# A nanobody against a TusA-related sulfurtransferase

The target is a TusA-related sulfurtransferase from Gammaproteobacteria.

Target sequence: MQRVHKLRDIIRASIDQREAFQNNPVSDLNSPTANLEIDARGLACPMPLLKAKQGLSRLDAGQRLRLLATDPGSERDFKTFVKLSEHTLIAFNKQDDVFEYLLEKGEYTSQ

Starting nanobody, numbered sequentially along the chain: DVQLQASGGGSVQAGGSLRLSCVASQNISSLPAIGWYRQVPGSQRERVALIDAAGISYAGSVEGRFTISRDNAKNSIYLQMNNLKPEDSAVYYCRAITGGSYWGQGTQVTVSS

Modelled complex:
Amino acid sequence: MQRVHKLRDIIRASIDQREAFQNNPVSDLNSPTANLEIDARGLACPMPLLKAKQGLSRLDAGQRLRLLATDPGSERDFKTFVKLSEHTLIAFNKQDDVFEYLLEKGEYTSQ
Amino acid sequence: DVQLQASGGGSVQAGGSLRLSCVASQNISSLPAIGWYRQVPGSQRERVALIDAAGISYAGSVEGRFTISRDNAKNSIYLQMNNLKPEDSAVYYCRAITGGSYWGQGTQVTVSS
């Protein structure tokens, strides 16, 4: 078995690489946390982006959404969406055909 | 905690240029996002230019005229504003995003017709 882990392990490994070695994440300014998590794996575009838009509508400005997707077209969708909005792409990760997007809701959304 | 100091605002005639600067109290090279916003009194604050994980983006109204840049050695970002228009008049703010969001004090830009 290659060193690839389950999705939860992959996300944890990505978070650990942002912080010092192998500690439980401590919520701080450099450790991104999400107020809402959405699993959109297995969904074809544009469904991952549509679910992200629905999730963002439930958040206040400054809150964060983490979304997982497997359709490689989601990268273009999310990056284009963020560039045309007040939202911010805080982090983008790809591991074993799973894409992770960490978005922060902007103060003013264009819809 | 990030402290930001914006400067470089002023008055200029339409068609003119200004360069805004924003100095951060700590290293900006590791920040997830940093950029410029503006606000006209009575209006919502709008994004002007941002550097984040999607790359560099601009508001449609300033694209082609404004350029964001950064100098990691000086912990600074800049906004070069060319071909300024009266509608660009606003208070400009720099913003850093890490675990939280941090705003500088604004710098006034006034463009006369």

All structures and binding changes here are predictions of how each variant meets the target, not measurements.

## Contacts with target Leu89 and Arg64

The first mutant combines D52L in CDR2 with G99Y in CDR3. In the starting design, our initial template, Asp52 packs against target Thr88 and Leu89 and hydrogen-bonds to the Leu89 backbone, while the Gly99 backbone bonds to target Arg64. The pair is computed to be strongly unfavorable, and no reliable binding mode emerges. Leucine cannot replace aspartate's side-chain hydrogen bond, and tyrosine adds bulk, so either could be responsible.

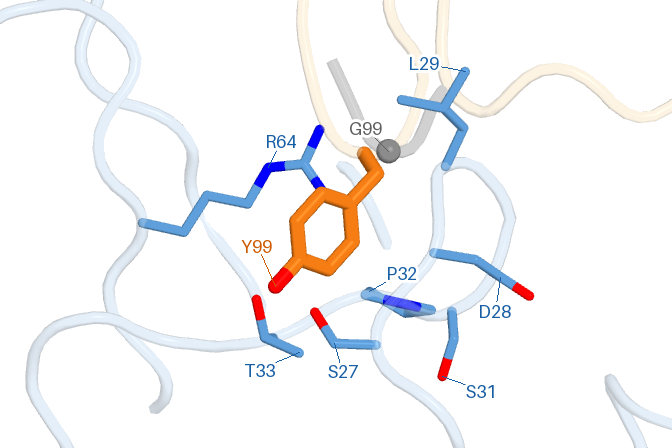
G99Y, laid onto the template's pose near target Leu29, Pro32 and Arg64, with the old side chain gray, the new one orange and target residues blue. Throughout, dashed lines are the polar contacts of just the one model drawn; the discussion ignores those that don't recur across predictions.

G99S makes a smaller change at the glycine that bonds to target Arg64. It is computed to be neutral, and the template stays. Ser99 keeps the bond, which uses the binder's backbone and evidently does not require glycine.

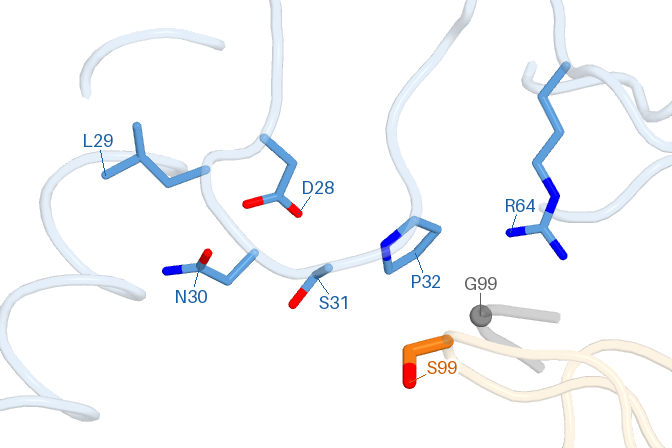
G99S beside target Leu29, Pro32 and Arg64.

Ala54 in CDR2 lies against target Lys79, Lys83 and Leu89, with its backbone hydrogen-bonded to Lys83. Enlarging it with A54V is computed to be highly unfavorable. The nanobody no longer docks convincingly, suggesting that the space between the target's helix and strand accommodates a methyl group but not a branched side chain.

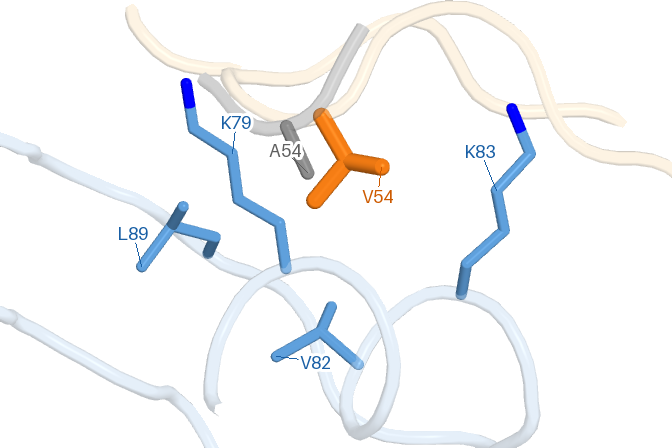
A54V among target Lys79, Val82, Lys83 and Leu89.

## The surface around target Ile90

P32M replaces a CDR1 proline that rests on target Ile90. The computed effect is negligible, so the template is retained. Met32 touches the target's own Pro32 instead. Binder Arg47 gains a hydrogen bond to the target Glu86 backbone, while binder Thr98 loses its bond to target Arg64, and these exchanges may roughly cancel.

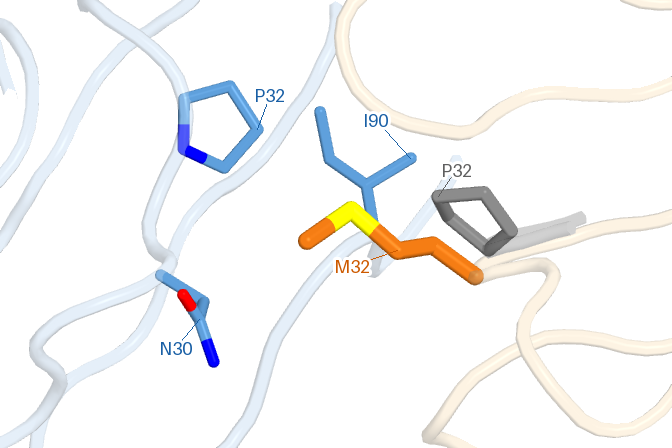
P32M with target Asn30, Pro32 and Ile90.

Ile97 in CDR3 also packs on target Ile90. Substituting a small polar residue, I97S, is computed to make little difference and is not adopted. The nanobody shifts, Ser97 hydrogen-bonds to target Glu104, and binder Arg47 again reaches the target Glu86 backbone. Polar contacts appear to compensate for the lost hydrophobic packing.

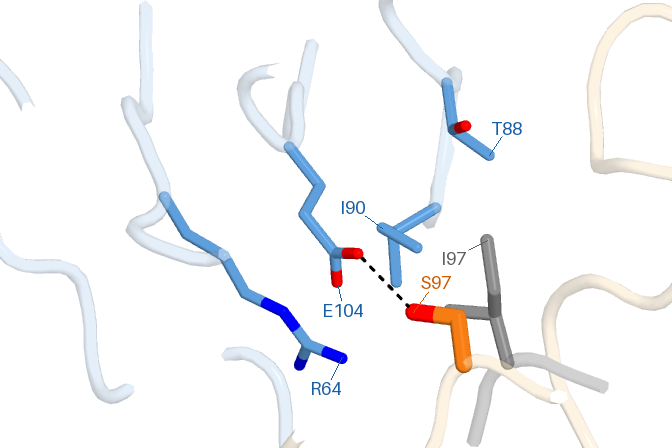
I97S near target Arg64, Thr88, Ile90 and Glu104.

## Across the three CDR loops

The next mutant introduces two aromatic rings, S57F and G99Y. Ser57 in CDR2 touches target Lys83, and Gly99 bonds to target Arg64. Together the substitutions are computed to be very unfavorable, leaving the binding mode uncertain. Crowding is plausible at either site. Both mutants containing Tyr99 fare badly, but neither tests it alone.

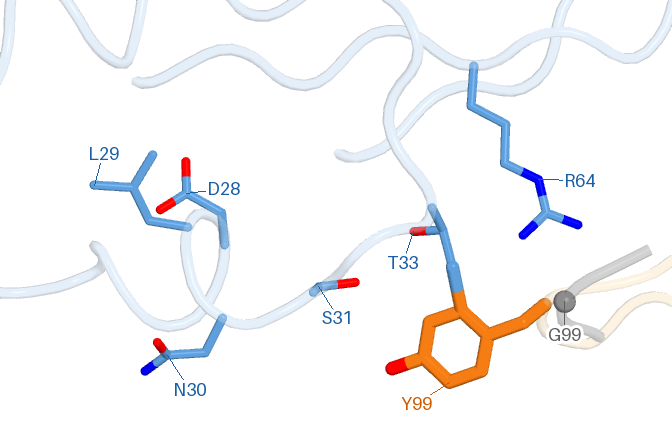
G99Y near target Asp28, Leu29, Thr33 and Arg64.

D52G removes the side chain that contacts target Thr88 and Leu89. This single substitution is computed to be strongly unfavorable, and the complex has no dependable pose. Glycine gives up both the packing and the side-chain hydrogen bond, and may loosen CDR2. Asp52 therefore looks like an anchor.

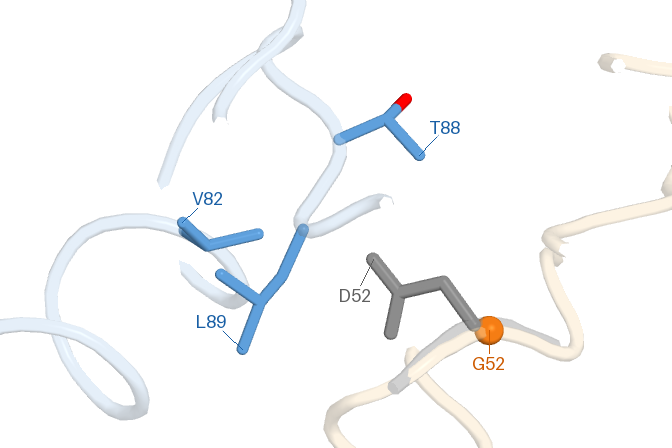
D52G, laid onto the template's pose beside target Val82, Thr88 and Leu89.

Next, I28V shortens a CDR1 residue with no consistent target contact, while T98Q replaces the CDR3 threonine whose backbone bonds to target Arg64. The combination is computed to be favorable and becomes the template. Neither Val28 nor Gln98 touches the target steadily, so the contacts do not explain the gain, and neither substitution can be credited separately.

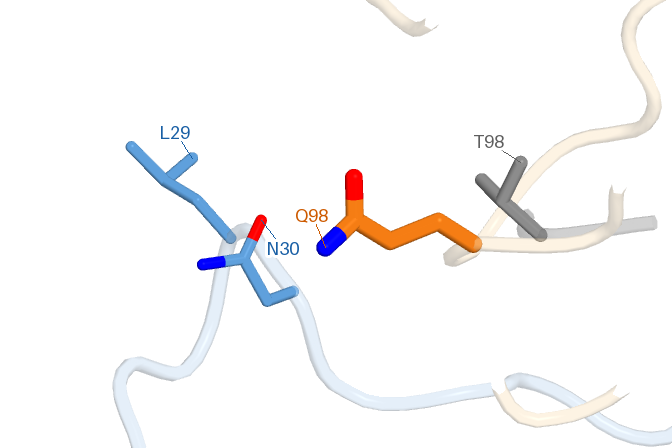
T98Q near target Leu29 and Asn30.

On this template, I97H puts an imidazole ring in place of the isoleucine lying on target Ile90. The mutant is computed to be favorable and is carried forward. His97 packs against target Thr88 and Ile90 and hydrogen-bonds to Glu104. Binder Arg47 adds bonds to target Thr88 and the Glu86 backbone, and binder Arg95 adds a salt bridge to target Glu107, although Gly99 loses its bond to target Arg64. Isoleucine supplied packing and serine a hydrogen bond; histidine probably does better because it supplies both.

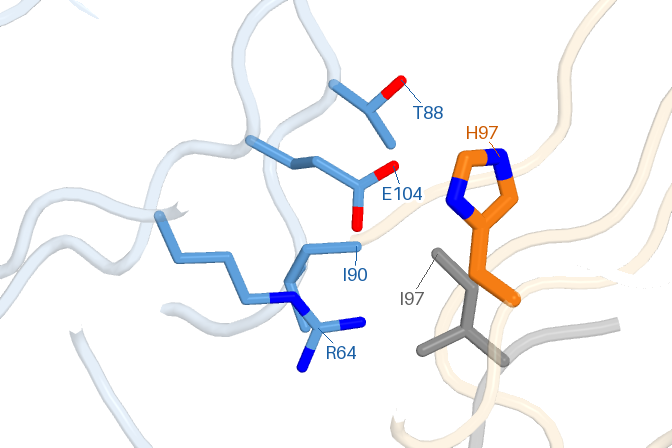
I97H among target Arg64, Thr88, Ile90 and Glu104.

## CDR2 and the charged contacts of CDR3

D52E lengthens the acidic side chain against target Thr88 and Leu89, and the accompanying S57G removes the serine side chain beside target Lys83. This mutant is computed to be markedly unfavorable. Its docking is unresolved. Glutamate may place its carboxylate too far out, or glycine may make the loop too flexible; the pair cannot distinguish these explanations.

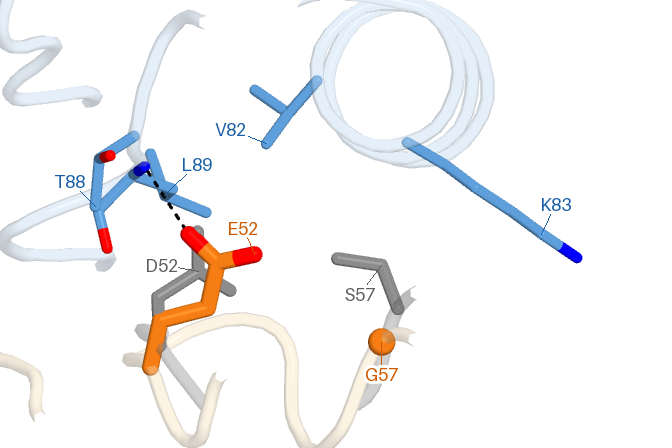
D52E and S57G with target Val82, Lys83, Thr88 and Leu89.

Arg95, at the base of CDR3, now forms salt bridges with target Glu104 and Glu107. R95P is computed to be severely unfavorable. The pose moves, and Pro95 makes no lasting contact with the target. Loss of the positive charge is a likely cause, though proline could also distort the backbone leading into the loop.

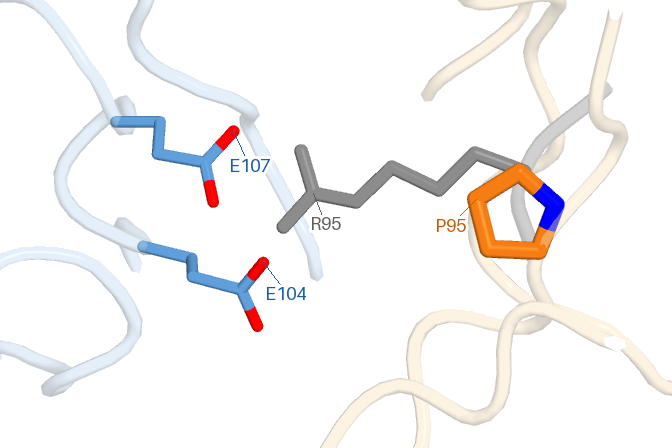
R95P with target Glu104 and Glu107.

A54L and R95T together alter the alanine packed on target Lys79 and Leu89 and the arginine paired with the two target glutamates. The computed result is again strongly unfavorable, with no trustworthy pose. Crowding at position 54 and lost salt bridges at position 95 would both fit the earlier single substitutions, but their shares cannot be separated.

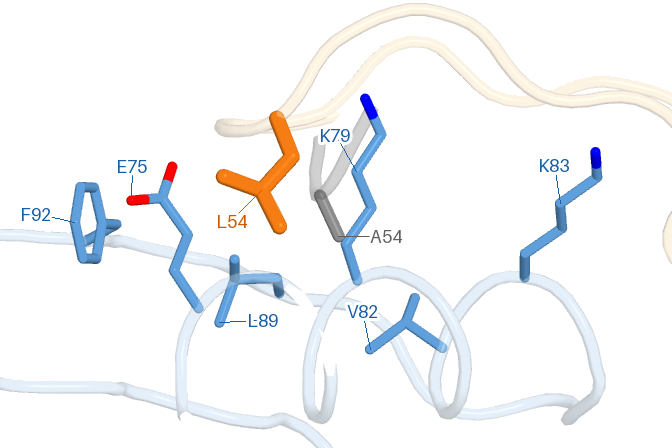
A54L near target Lys79, Val82, Lys83, Leu89 and Phe92.

S57D places a negative charge where serine touches target Lys83. It is computed to be very unfavorable. Asp57 still packs on the lysine but forms no salt bridge, and the nanobody changes position. The contacts do not explain so large a penalty. Opposite charges that are merely close need not pair productively.

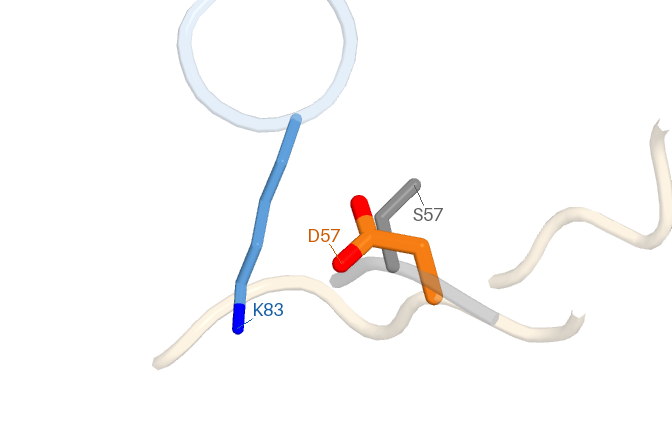
S57D beside target Lys83.

D52R reverses the charge of the residue that packs on target Thr88 and bonds to the Leu89 backbone. The substitution is computed to be highly unfavorable, and no clear docking arrangement remains. Arginine is probably too long for this site, and its side chain donates hydrogen bonds where aspartate accepts them.

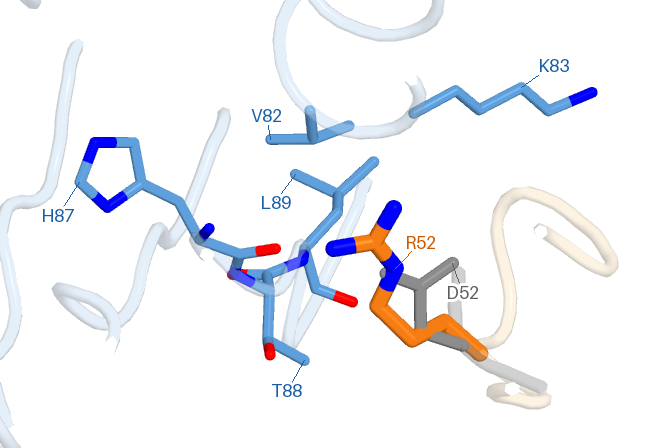
D52R, laid onto the template's pose near target Val82, His87, Thr88 and Leu89.

In the current template, Gly99 only grazes target Arg64. The mutant G99D is computed to be favorable, and it becomes the new template. Asp99 makes no steady contact itself, but the backbone of neighboring Gln98 now bonds to target Arg64. Aspartate may settle the loop into a suitable shape or attract the arginine from a distance. The latter would fit the neutral result for uncharged serine, although that came from an earlier template.

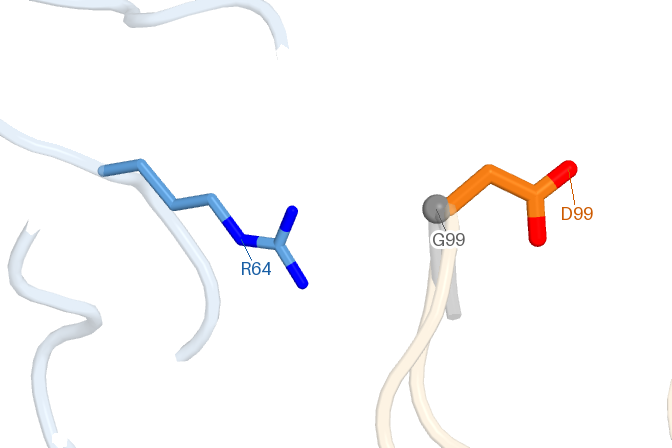
G99D near target Arg64.

D52Q exchanges the aspartate against target Thr88 and Leu89 for a longer, neutral amide. It is computed to be unfavorable, though less so than the other mutants at this position, and the template stands. Gln52 keeps the Thr88 contact and the bond to the Leu89 backbone but no longer packs on Leu89. Binder Ala54 also loses Leu89, and binder Arg47 loses its bond to the target Ser85 backbone. An amide can apparently preserve the hydrogen bond, while its extra length may disturb the surrounding fit.

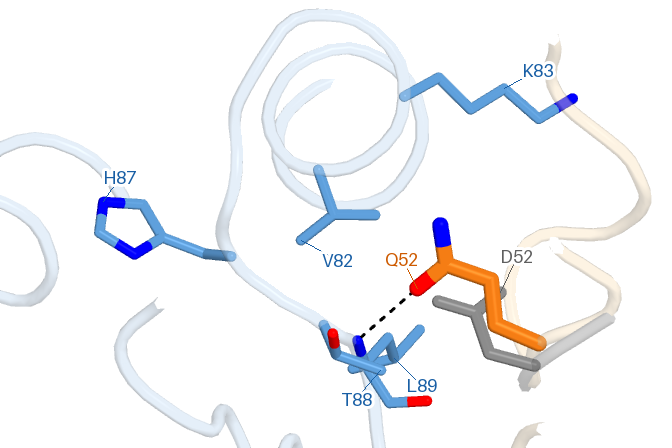
D52Q with target Val82, Lys83, His87, Thr88 and Leu89.

## The interface as a whole

The best design carries I28V, I97H, T98Q and G99D. Relative to the start, it is computed to be strongly favorable, with a confidently predicted interface.

Final sequence: DVQLQASGGGSVQAGGSLRLSCVASQNVSSLPAIGWYRQVPGSQRERVALIDAAGISYAGSVEGRFTISRDNAKNSIYLQMNNLKPEDSAVYYCRAHQDGSYWGQGTQVTVSS

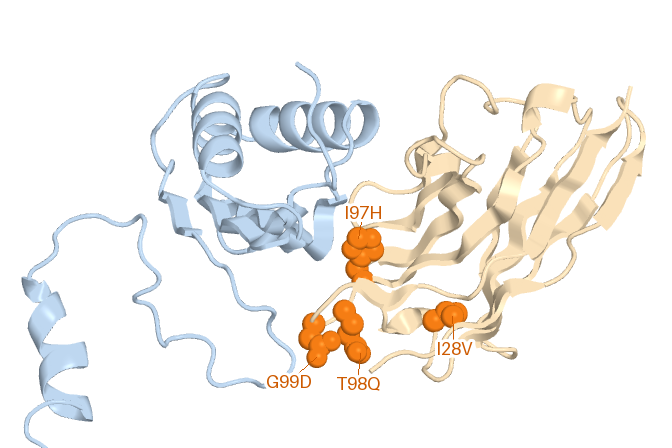
The final complex, with the target pale blue, the binder pale orange and side chains that differ from the start as orange spheres.

The predictions favor a compact CDR2 held against the target strand from Thr88 to Ala91. Binder position 52 prefers aspartate, a short hydrogen-bond acceptor for the Leu89 backbone, while Ala53 pairs with Leu89 backbone to backbone. Position 54 is best left as alanine and position 57 as serine, both beside target Lys83. The binder's Arg47, Leu50 and Gln44 were never varied, but extend the modelled interface over target residues 85 to 88 and Tyr108.

In CDR3, the predictions favor arginine at 95 for target Glu104 and Glu107, and histidine at 97, which both packs on the target strand and bonds to Glu104. Position 99 tolerates serine and benefits from aspartate, with the nearby Arg64 contact made through the binder's backbone. Position 32 accepts proline or methionine.

The changes to avoid are any of the tested replacements for Asp52, added bulk at 54, aspartate at 57 and proline at 95. Aromatic residues at 57 and 99 remain suspect, although they appear only in double mutants.